Mutations in a minibinder against an Alteribacter DUF2336 domain-containing protein

Target sequence: MGTDSVRGELSVTVEKLTKSADITREFLNSVTLQMLVDECGDDVRRSELSLVLDQLRRLLVYSDEAIEACKMLLTRKTLNAEHARKRMAWVYHHCVEEFFQPRFDTWYEDSRAAYSGIRAVTFRTAVPSRLKTMMALCEEPVQQLREELEYYGDFRAHSR

Starting binder sequence: MRRRRRRLDERITAEDLRGYMGEVSERLVLIADRLKEFEDDDDYDEDDEAFLEARVSRVQRYFRRFRR

Predicted structure:
Amino acid sequence: MGTDSVRGELSVTVEKLTKSADITREFLNSVTLQMLVDECGDDVRRSELSLVLDQLRRLLVYSDEAIEACKMLLTRKTLNAEHARKRMAWVYHHCVEEFFQPRFDTWYEDSRAAYSGIRAVTFRTAVPSRLKTMMALCEEPVQQLREELEYYGDFRAHSR
Amino acid sequence: MRRRRRRLDERITAEDLRGYMGEVSERLVLIADRLKEFEDDDDYDEDDEAFLEARVSRVQRYFRRFRR
Repeated sequence: MGTDSVRGELSVTVEKLTKSADITREFLNSVTLQMLVDECGDDVRRSELSLVLDQLRRLLVYSDEAIEACKMLLTRKTLNAEHARKRMAWVYHHCVEEFFQPRFDTWYEDSRAAYSGIRAVTFRTAVPSRLKTMMALCEEPVQQLREELEYYGDFRAHSR
Repeated sequence: MRRRRRRLDERITAEDLRGYMGEVSERLVLIADRLKEFEDDDDYDEDDEAFLEARVSRVQRYFRRFRR
């Protein structure tokens, strides 16, 4: 893979993460925990919704860091391919895997729906419909990024 | 016809503030990790240093607001 291929992968990473991060940021800026509790009604625990918000904040932080790092690499006259590869591996683990397999276990990926175009993210607690809608909008660009990075990274390393 | 307050101002609780502080803390960890990478990597140049300094300054200004 030449330098043009690496720049292409960085550019796709910025594009997809920006879409997801902008959606997440807008949501987090528009809600409080109490608003979401009120929207859910009787079946939700505050502590469970609080963990969902914390996981979204974590994803936003990771996505913002990834976007800034990749943009910096893209503006360089000479691109260090090893540094770019390390950054994309970091993105895969902190932005993509963390999205589908969150450490707080706030939702999970329904494997029967993955890669089929059906929304795969399933919350473990009752959440307001607008949160479900927000996650579905984020899932599309994050899934496209997952496919791109798996082709670029570990798949190529193991194709032997 | 009701005049609408900003929702965040009206319903922010300690739980929301704790969540926001957790976000700030995570950003600081990532900045620190990035600075360590800069120290170990000769590829970074003057533009990279200025970029990192601006990010640190944003976080420092943020902390000044909350320490009061």

All structures here are predicted, and every binding outcome is computed from them rather than measured.

1. The first round tests L30T in binder helix 1, where leucine packs against target V61, Y62 and E65. Should the binder carry L30T, its predicted affinity will fall sharply. No reliable pose emerges, and the starting design remains the current lead. Threonine, shorter and more polar, probably cannot cover this largely nonpolar patch.

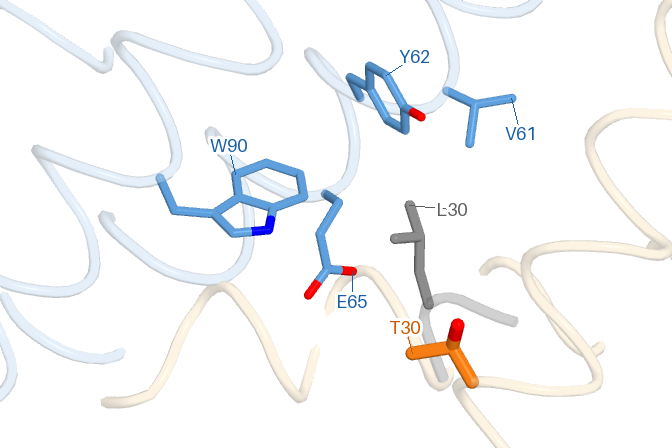
L30T laid onto the earlier pose beside target V61, Y62, E65 and W90, with the old side chain gray, the new one orange and target residues blue. Throughout, dashed lines are the polar contacts of just the one model drawn; the text counts only contacts that most of the models share.

2. R58N replaces a helix 2 arginine that forms a salt bridge with target E68. The effect on predicted binding is about neutral, and the mutation is not kept. Asparagine makes no lasting target contact, suggesting that the bridge contributes little.

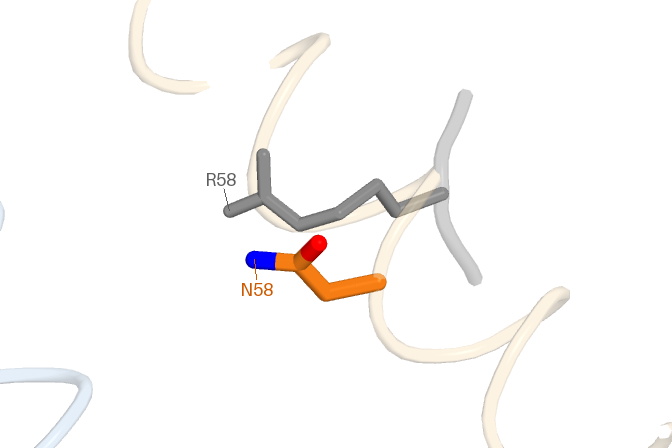
R58N, with the old binder laid onto the new pose and no target residue close enough to draw.

3. R55G removes a helix 2 arginine paired with target E65. The substitution enhances predicted affinity and gives a new lead. Glycine makes no steady contact, but the pose shifts: binder Y20, F38 and F51 gain packing against target R57, H83 and D64, respectively. The salt bridges from binder D48 and R58 are lost, as is F51's contact with target M72. Removing the long side chain may let the binder settle more favorably.

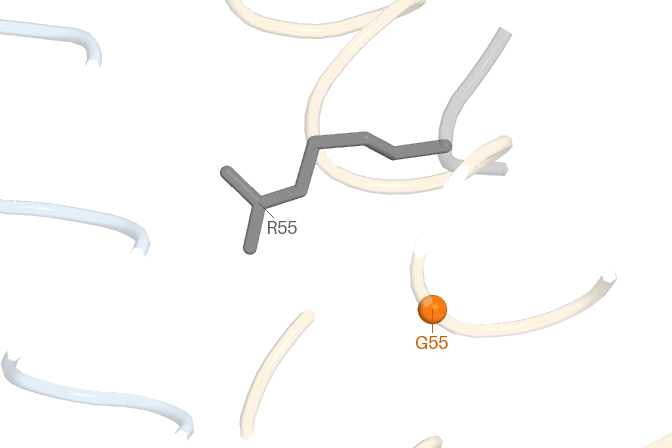
R55G, with the old binder laid onto the new pose and no target residue near enough to show.

4. D41E lengthens a binder loop residue that forms a salt bridge with target R76. With D41E, affinity is expected to hold roughly steady, so the lead is unchanged. Glutamate gives up the bridge and only grazes target N80 and H83, which implies that this pairing is dispensable.

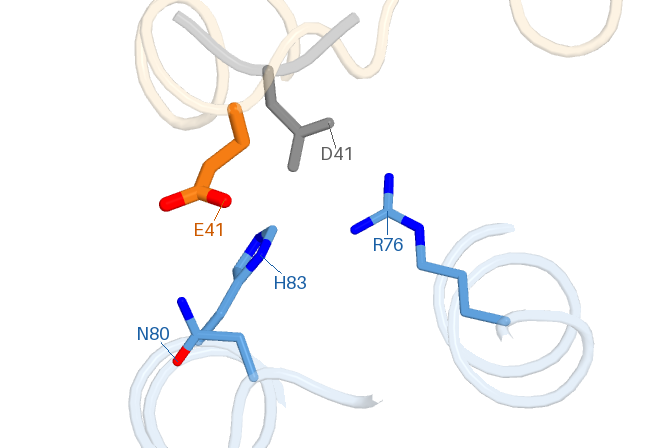
D41E with target R76, N80 and H83.

5. This round combines R6I+E23A+R68Q. Binder E23, in helix 1, packs against target V61, while the loop residues R6 and R68 have no stable contacts. The effect on modelled binding is positive, and all three mutations are carried forward. A23 lightly touches target R57 and V61, and I6 and Q68 remain unengaged. The pose shifts, bringing binder R27 into a salt bridge with target E65 and binder D48 against target M72, while binder F51 leaves target D64. A small side chain may fit better at position 23, but no mutation can be credited individually.

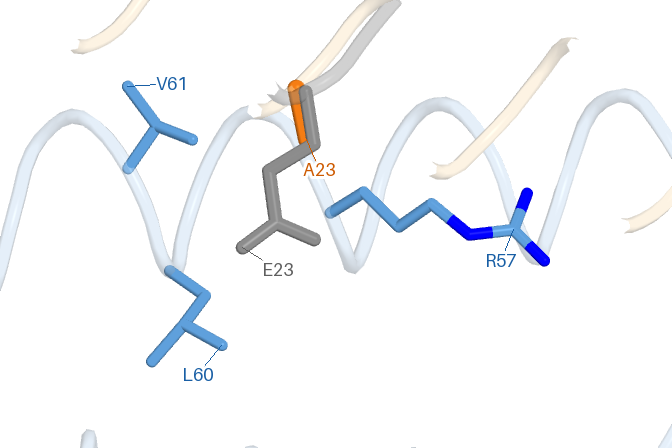
E23A with target R57, L60 and V61.

6. G19W alters a helix 1 glycine in faint contact with target D54 and R57. The substitution greatly reduces predicted affinity and is discarded. The binder has no dependable pose, probably because an indole ring cannot fit where the helix passes so close to the target.

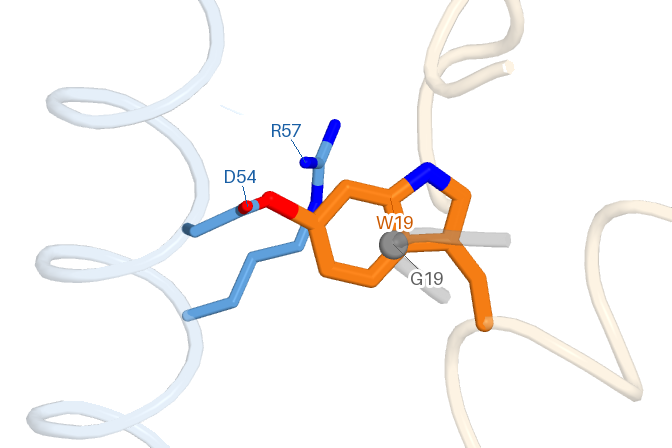
G19W with target D54 and R57.

7. The next combination is E37N+F38Y+D43Y. In helix 1, E37 packs and hydrogen-bonds with target H83 and pairs with target R87, while F38 rests on target M72, L73, R76 and H83. The loop residue D43 brushes target R76 and T78. Should the binder carry all three, its computed affinity will drop steeply, so the lead stands. No convincing pose is found. Losing the charge at 37 or placing a hydroxyl in the partly nonpolar site at 38 could be responsible, but the three changes cannot be separated.

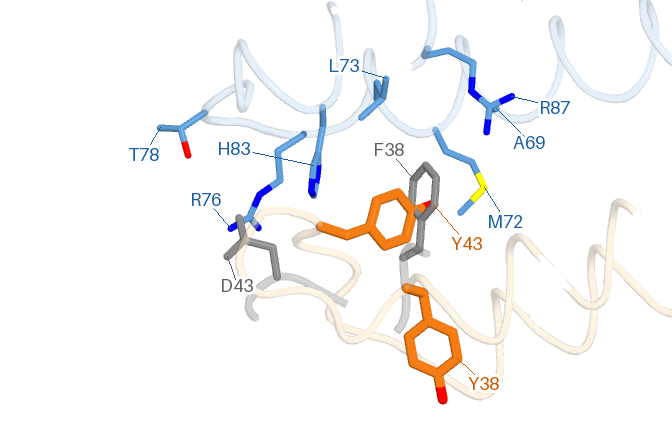
F38Y and D43Y with target A69, M72, L73, R76, T78, H83 and R87.

8. D16Y changes a helix 1 aspartate that lies against target T32 and hydrogen-bonds to the backbone of target L33. The predicted effect on binding is strongly negative, and the mutation is dropped. The model cannot place the binder with confidence. A short carboxylate suits a backbone hydrogen bond, whose geometry the bulky tyrosine probably cannot reproduce.

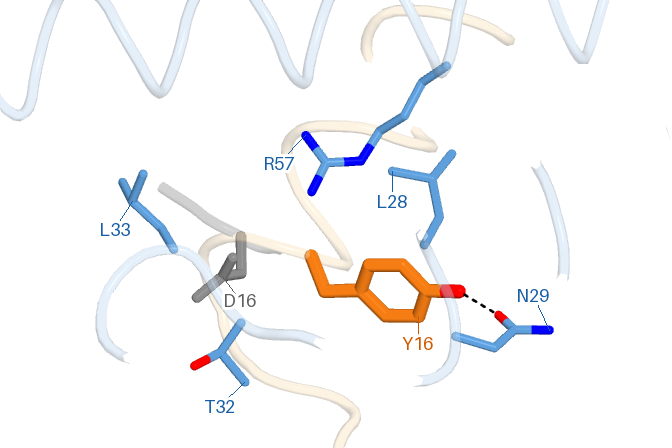
D16Y with target L28, N29, T32, L33 and R57.

9. A23R replaces the helix 1 alanine that lightly touches target R57 and V61. The substitution reduces modelled affinity by a wide margin, and alanine is retained. Arginine packs against both residues, and binder D41 gains a hydrogen bond to target N80. Despite this added contact, a long, positive side chain beside target R57 may bring crowding and repulsion.

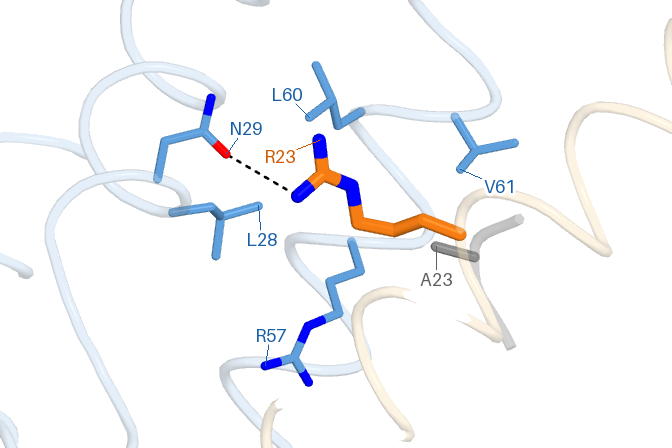
A23R with target L28, N29, R57, L60 and V61.

10. Y20W exchanges a helix 1 tyrosine that hydrogen-bonds to the backbone of target L28. Should the binder carry Y20W, its predicted affinity will rise, and this variant becomes the current lead. Tryptophan packs against target L28, R57 and L60. Binder D9 also gains a backbone hydrogen bond to target T32 and packing on Q34, though it approaches the like-charged target D38. The broader ring likely gains more by covering the leucines and arginine than it loses with the hydroxyl.

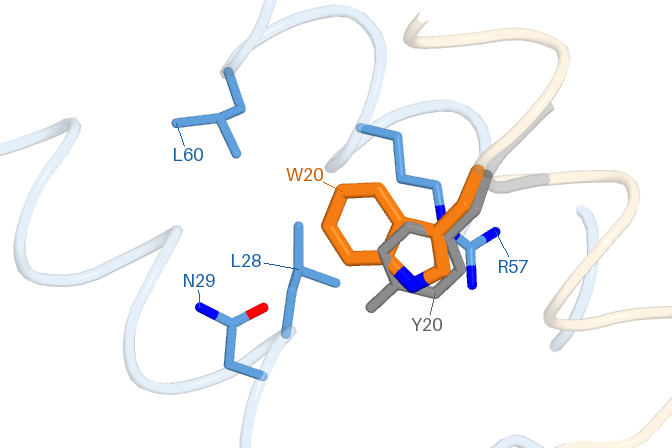
Y20W with target L28, N29, R57 and L60.

11. This round tests R5G+E26L+F38V. The loop residue R5 has no steady contact, E26 in helix 1 packs on target V61 and hydrogen-bonds to target Y62, and F38 lies against target M72, L73, R76 and H83. The effect on computed binding is strongly negative, and none is adopted. The pose shifts: L26 packs on target R58, V61 and Y62 without the hydrogen bond, G5 and V38 are unengaged, and binder D9 loses its contacts with target T32, Q34 and M35. Lost aromatic packing at 38 is a plausible cause, though it is not isolated.

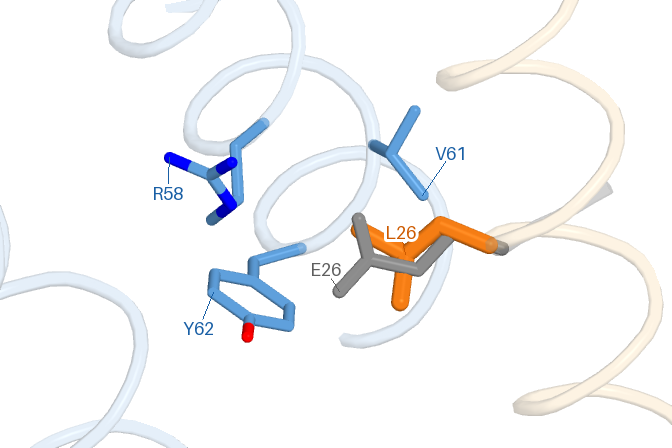
E26L with target R58, V61 and Y62.

12. F51V shortens a helix 2 residue that packs against target E68, K71 and M72. The substitution reduces predicted affinity and is set aside. Valine makes no lasting contact, and binder D48 also leaves target M72. Gains elsewhere, including a hydrogen bond from binder D43 to the backbone of target T78, do not compensate. The phenyl ring probably provides the reach needed to cover the methionine and its neighbors.

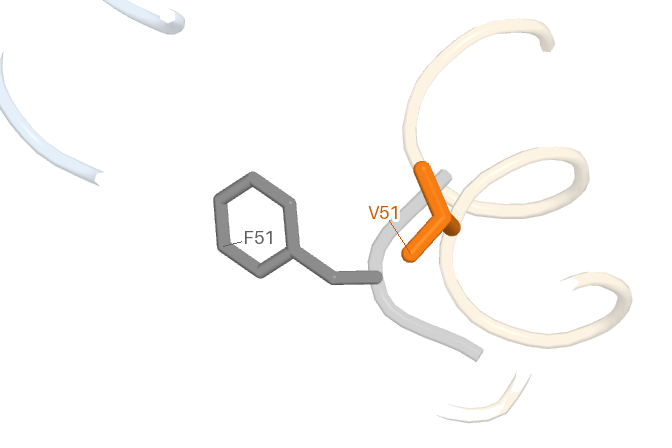
F51V, with the old binder laid onto the new pose and no target residue within drawing range.

13. R65Q neutralizes a helix 2 arginine that only skims target N29. With R65Q, affinity is expected to fall sharply, leaving the lead in place. Glutamine skims N29 too, while the distant binder D9 loses its contacts with target T32, Q34 and M35. The local contacts do not explain so large a decline.

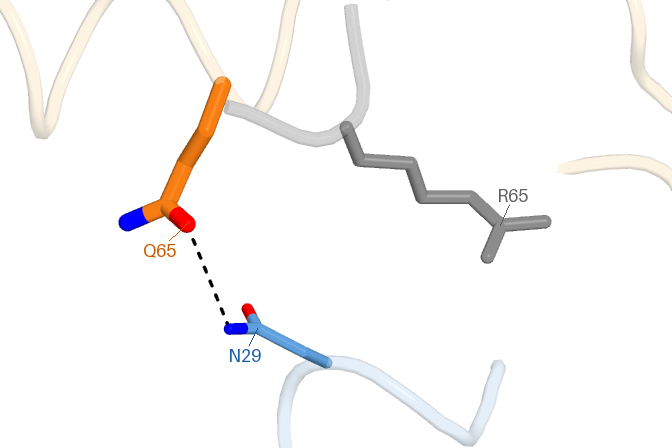
R65Q near target N29, with the old binder laid onto the new pose.

14. I31R replaces a helix 1 isoleucine in marginal contact with target E65. The effect on predicted binding is markedly negative, and isoleucine stays. Arginine remains marginal and forms no salt bridge. Binder D43 and R58 gain packing on target T78 and E68, respectively, while the same D9 contacts disappear. Isoleucine may support the binder's own fold, but the interface gives no clear explanation.

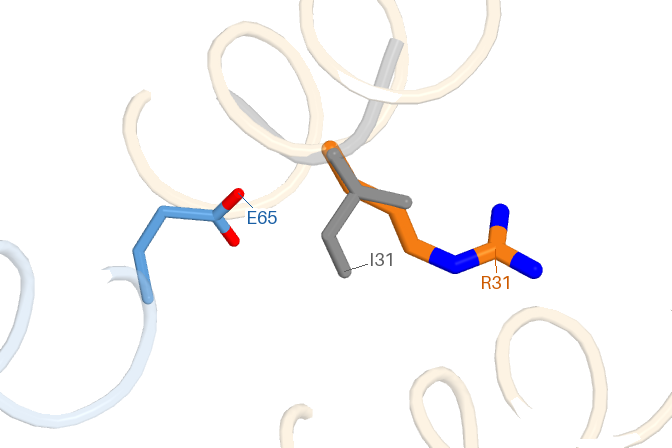
I31R with target E65.

15. W20D changes the helix 1 tryptophan that covers target L28, R57 and L60. The substitution reduces computed affinity and is not kept. Aspartate forms a salt bridge with R57 but gives up the packing, and binder D9 releases target T32 and Q34. Since tryptophan also outperforms tyrosine, this site appears to reward broad nonpolar coverage over polar bonds.

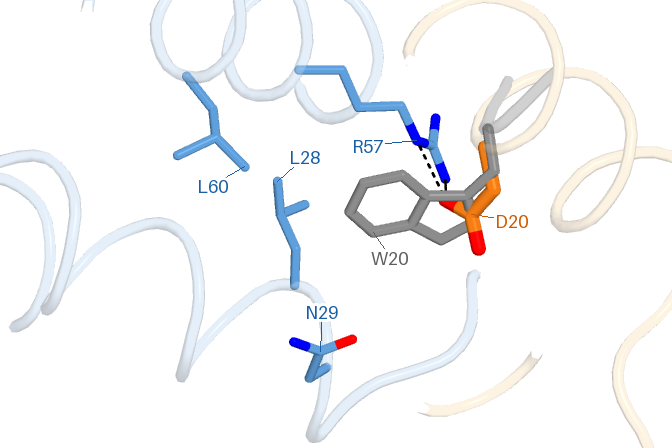
W20D with target L28, N29, R57 and L60.

16. D48Y alters a helix 2 aspartate that packs on target M72 and pairs with target R76. Should the binder carry D48Y, its modelled affinity will fall, so aspartate is retained. Tyrosine finds no stable contact. Binder R11, A23 and R65 gain contacts, while D9 again loses some. A compact acid probably suits the neighboring target arginine better than a large neutral ring does.

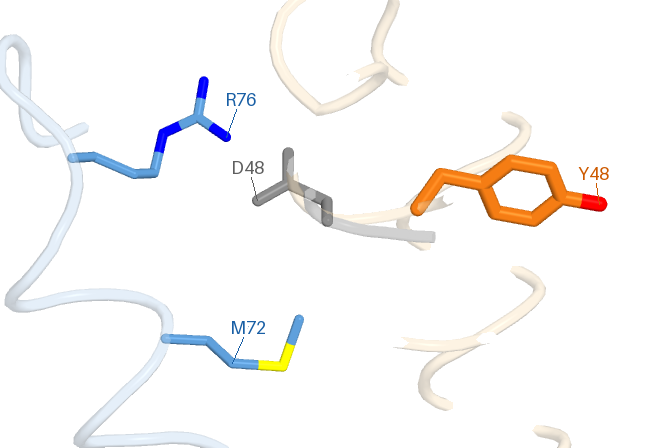
D48Y with target M72 and R76.

17. Y44K replaces a binder loop tyrosine that grazes target M72 and R76. The predicted effect on binding is strongly negative, and the lead is unchanged. Lysine makes no steady contact. D9 loses contacts here too, but that recurs with unrelated mutations and is a weak explanation. A positive charge near target R76, or loss of a ring that steadies the loop, may be responsible.

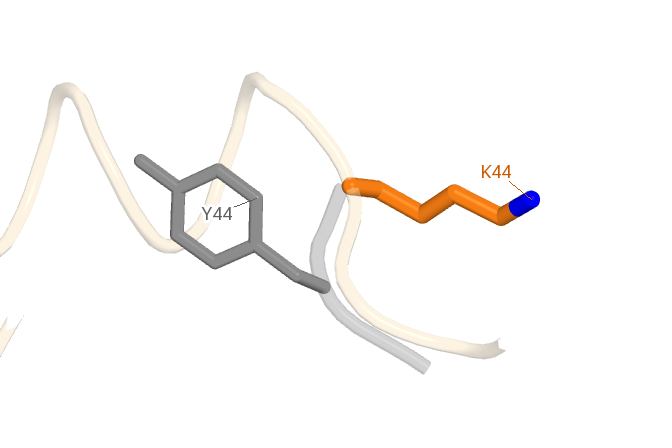
Y44K, with the old binder laid onto the new pose and no target residue close enough to draw.

The best design is the lead from round 10, carrying R6I+Y20W+E23A+R55G+R68Q. It is predicted to bind far better than the starting design, with a confidently modelled interface.

Final binder sequence: MRRRRIRLDERITAEDLRGWMGAVSERLVLIADRLKEFEDDDDYDEDDEAFLEAGVSRVQRYFRRFRQ

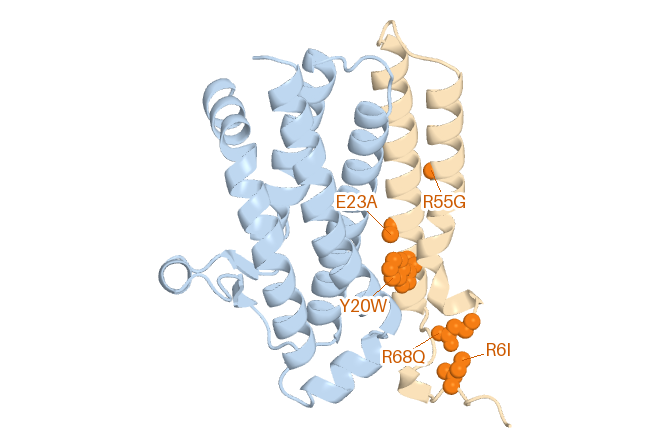
The final complex, with the target pale blue, the binder pale orange and side chains that differ from the start as orange spheres.

Against this target, the predictions favor large nonpolar side chains at separate patches: binder W20 on target L28, R57 and L60, binder L30 on target Y62, E65 and W90, and binder F51 on target E68, K71 and M72. Binder F38 also packs broadly around target M72 and L73, although it is changed only in combinations. Short acids are favored at binder 16, by the target L33 backbone, and at 48, by target R76. Binder E15, R27, R34 and E37 add salt bridges whose individual value is untested, whereas those from binder 41 and 58 appear dispensable where tested.

The predictions also favor small residues at binder 19 and 23, glycine over arginine at 55, and keeping I31, Y44 and R65 despite their slight contacts. They disfavor bulk where helix 1 runs close to the target, a positive charge beside target R57, and replacing a well-packed nonpolar side chain with a smaller one, even in exchange for a salt bridge.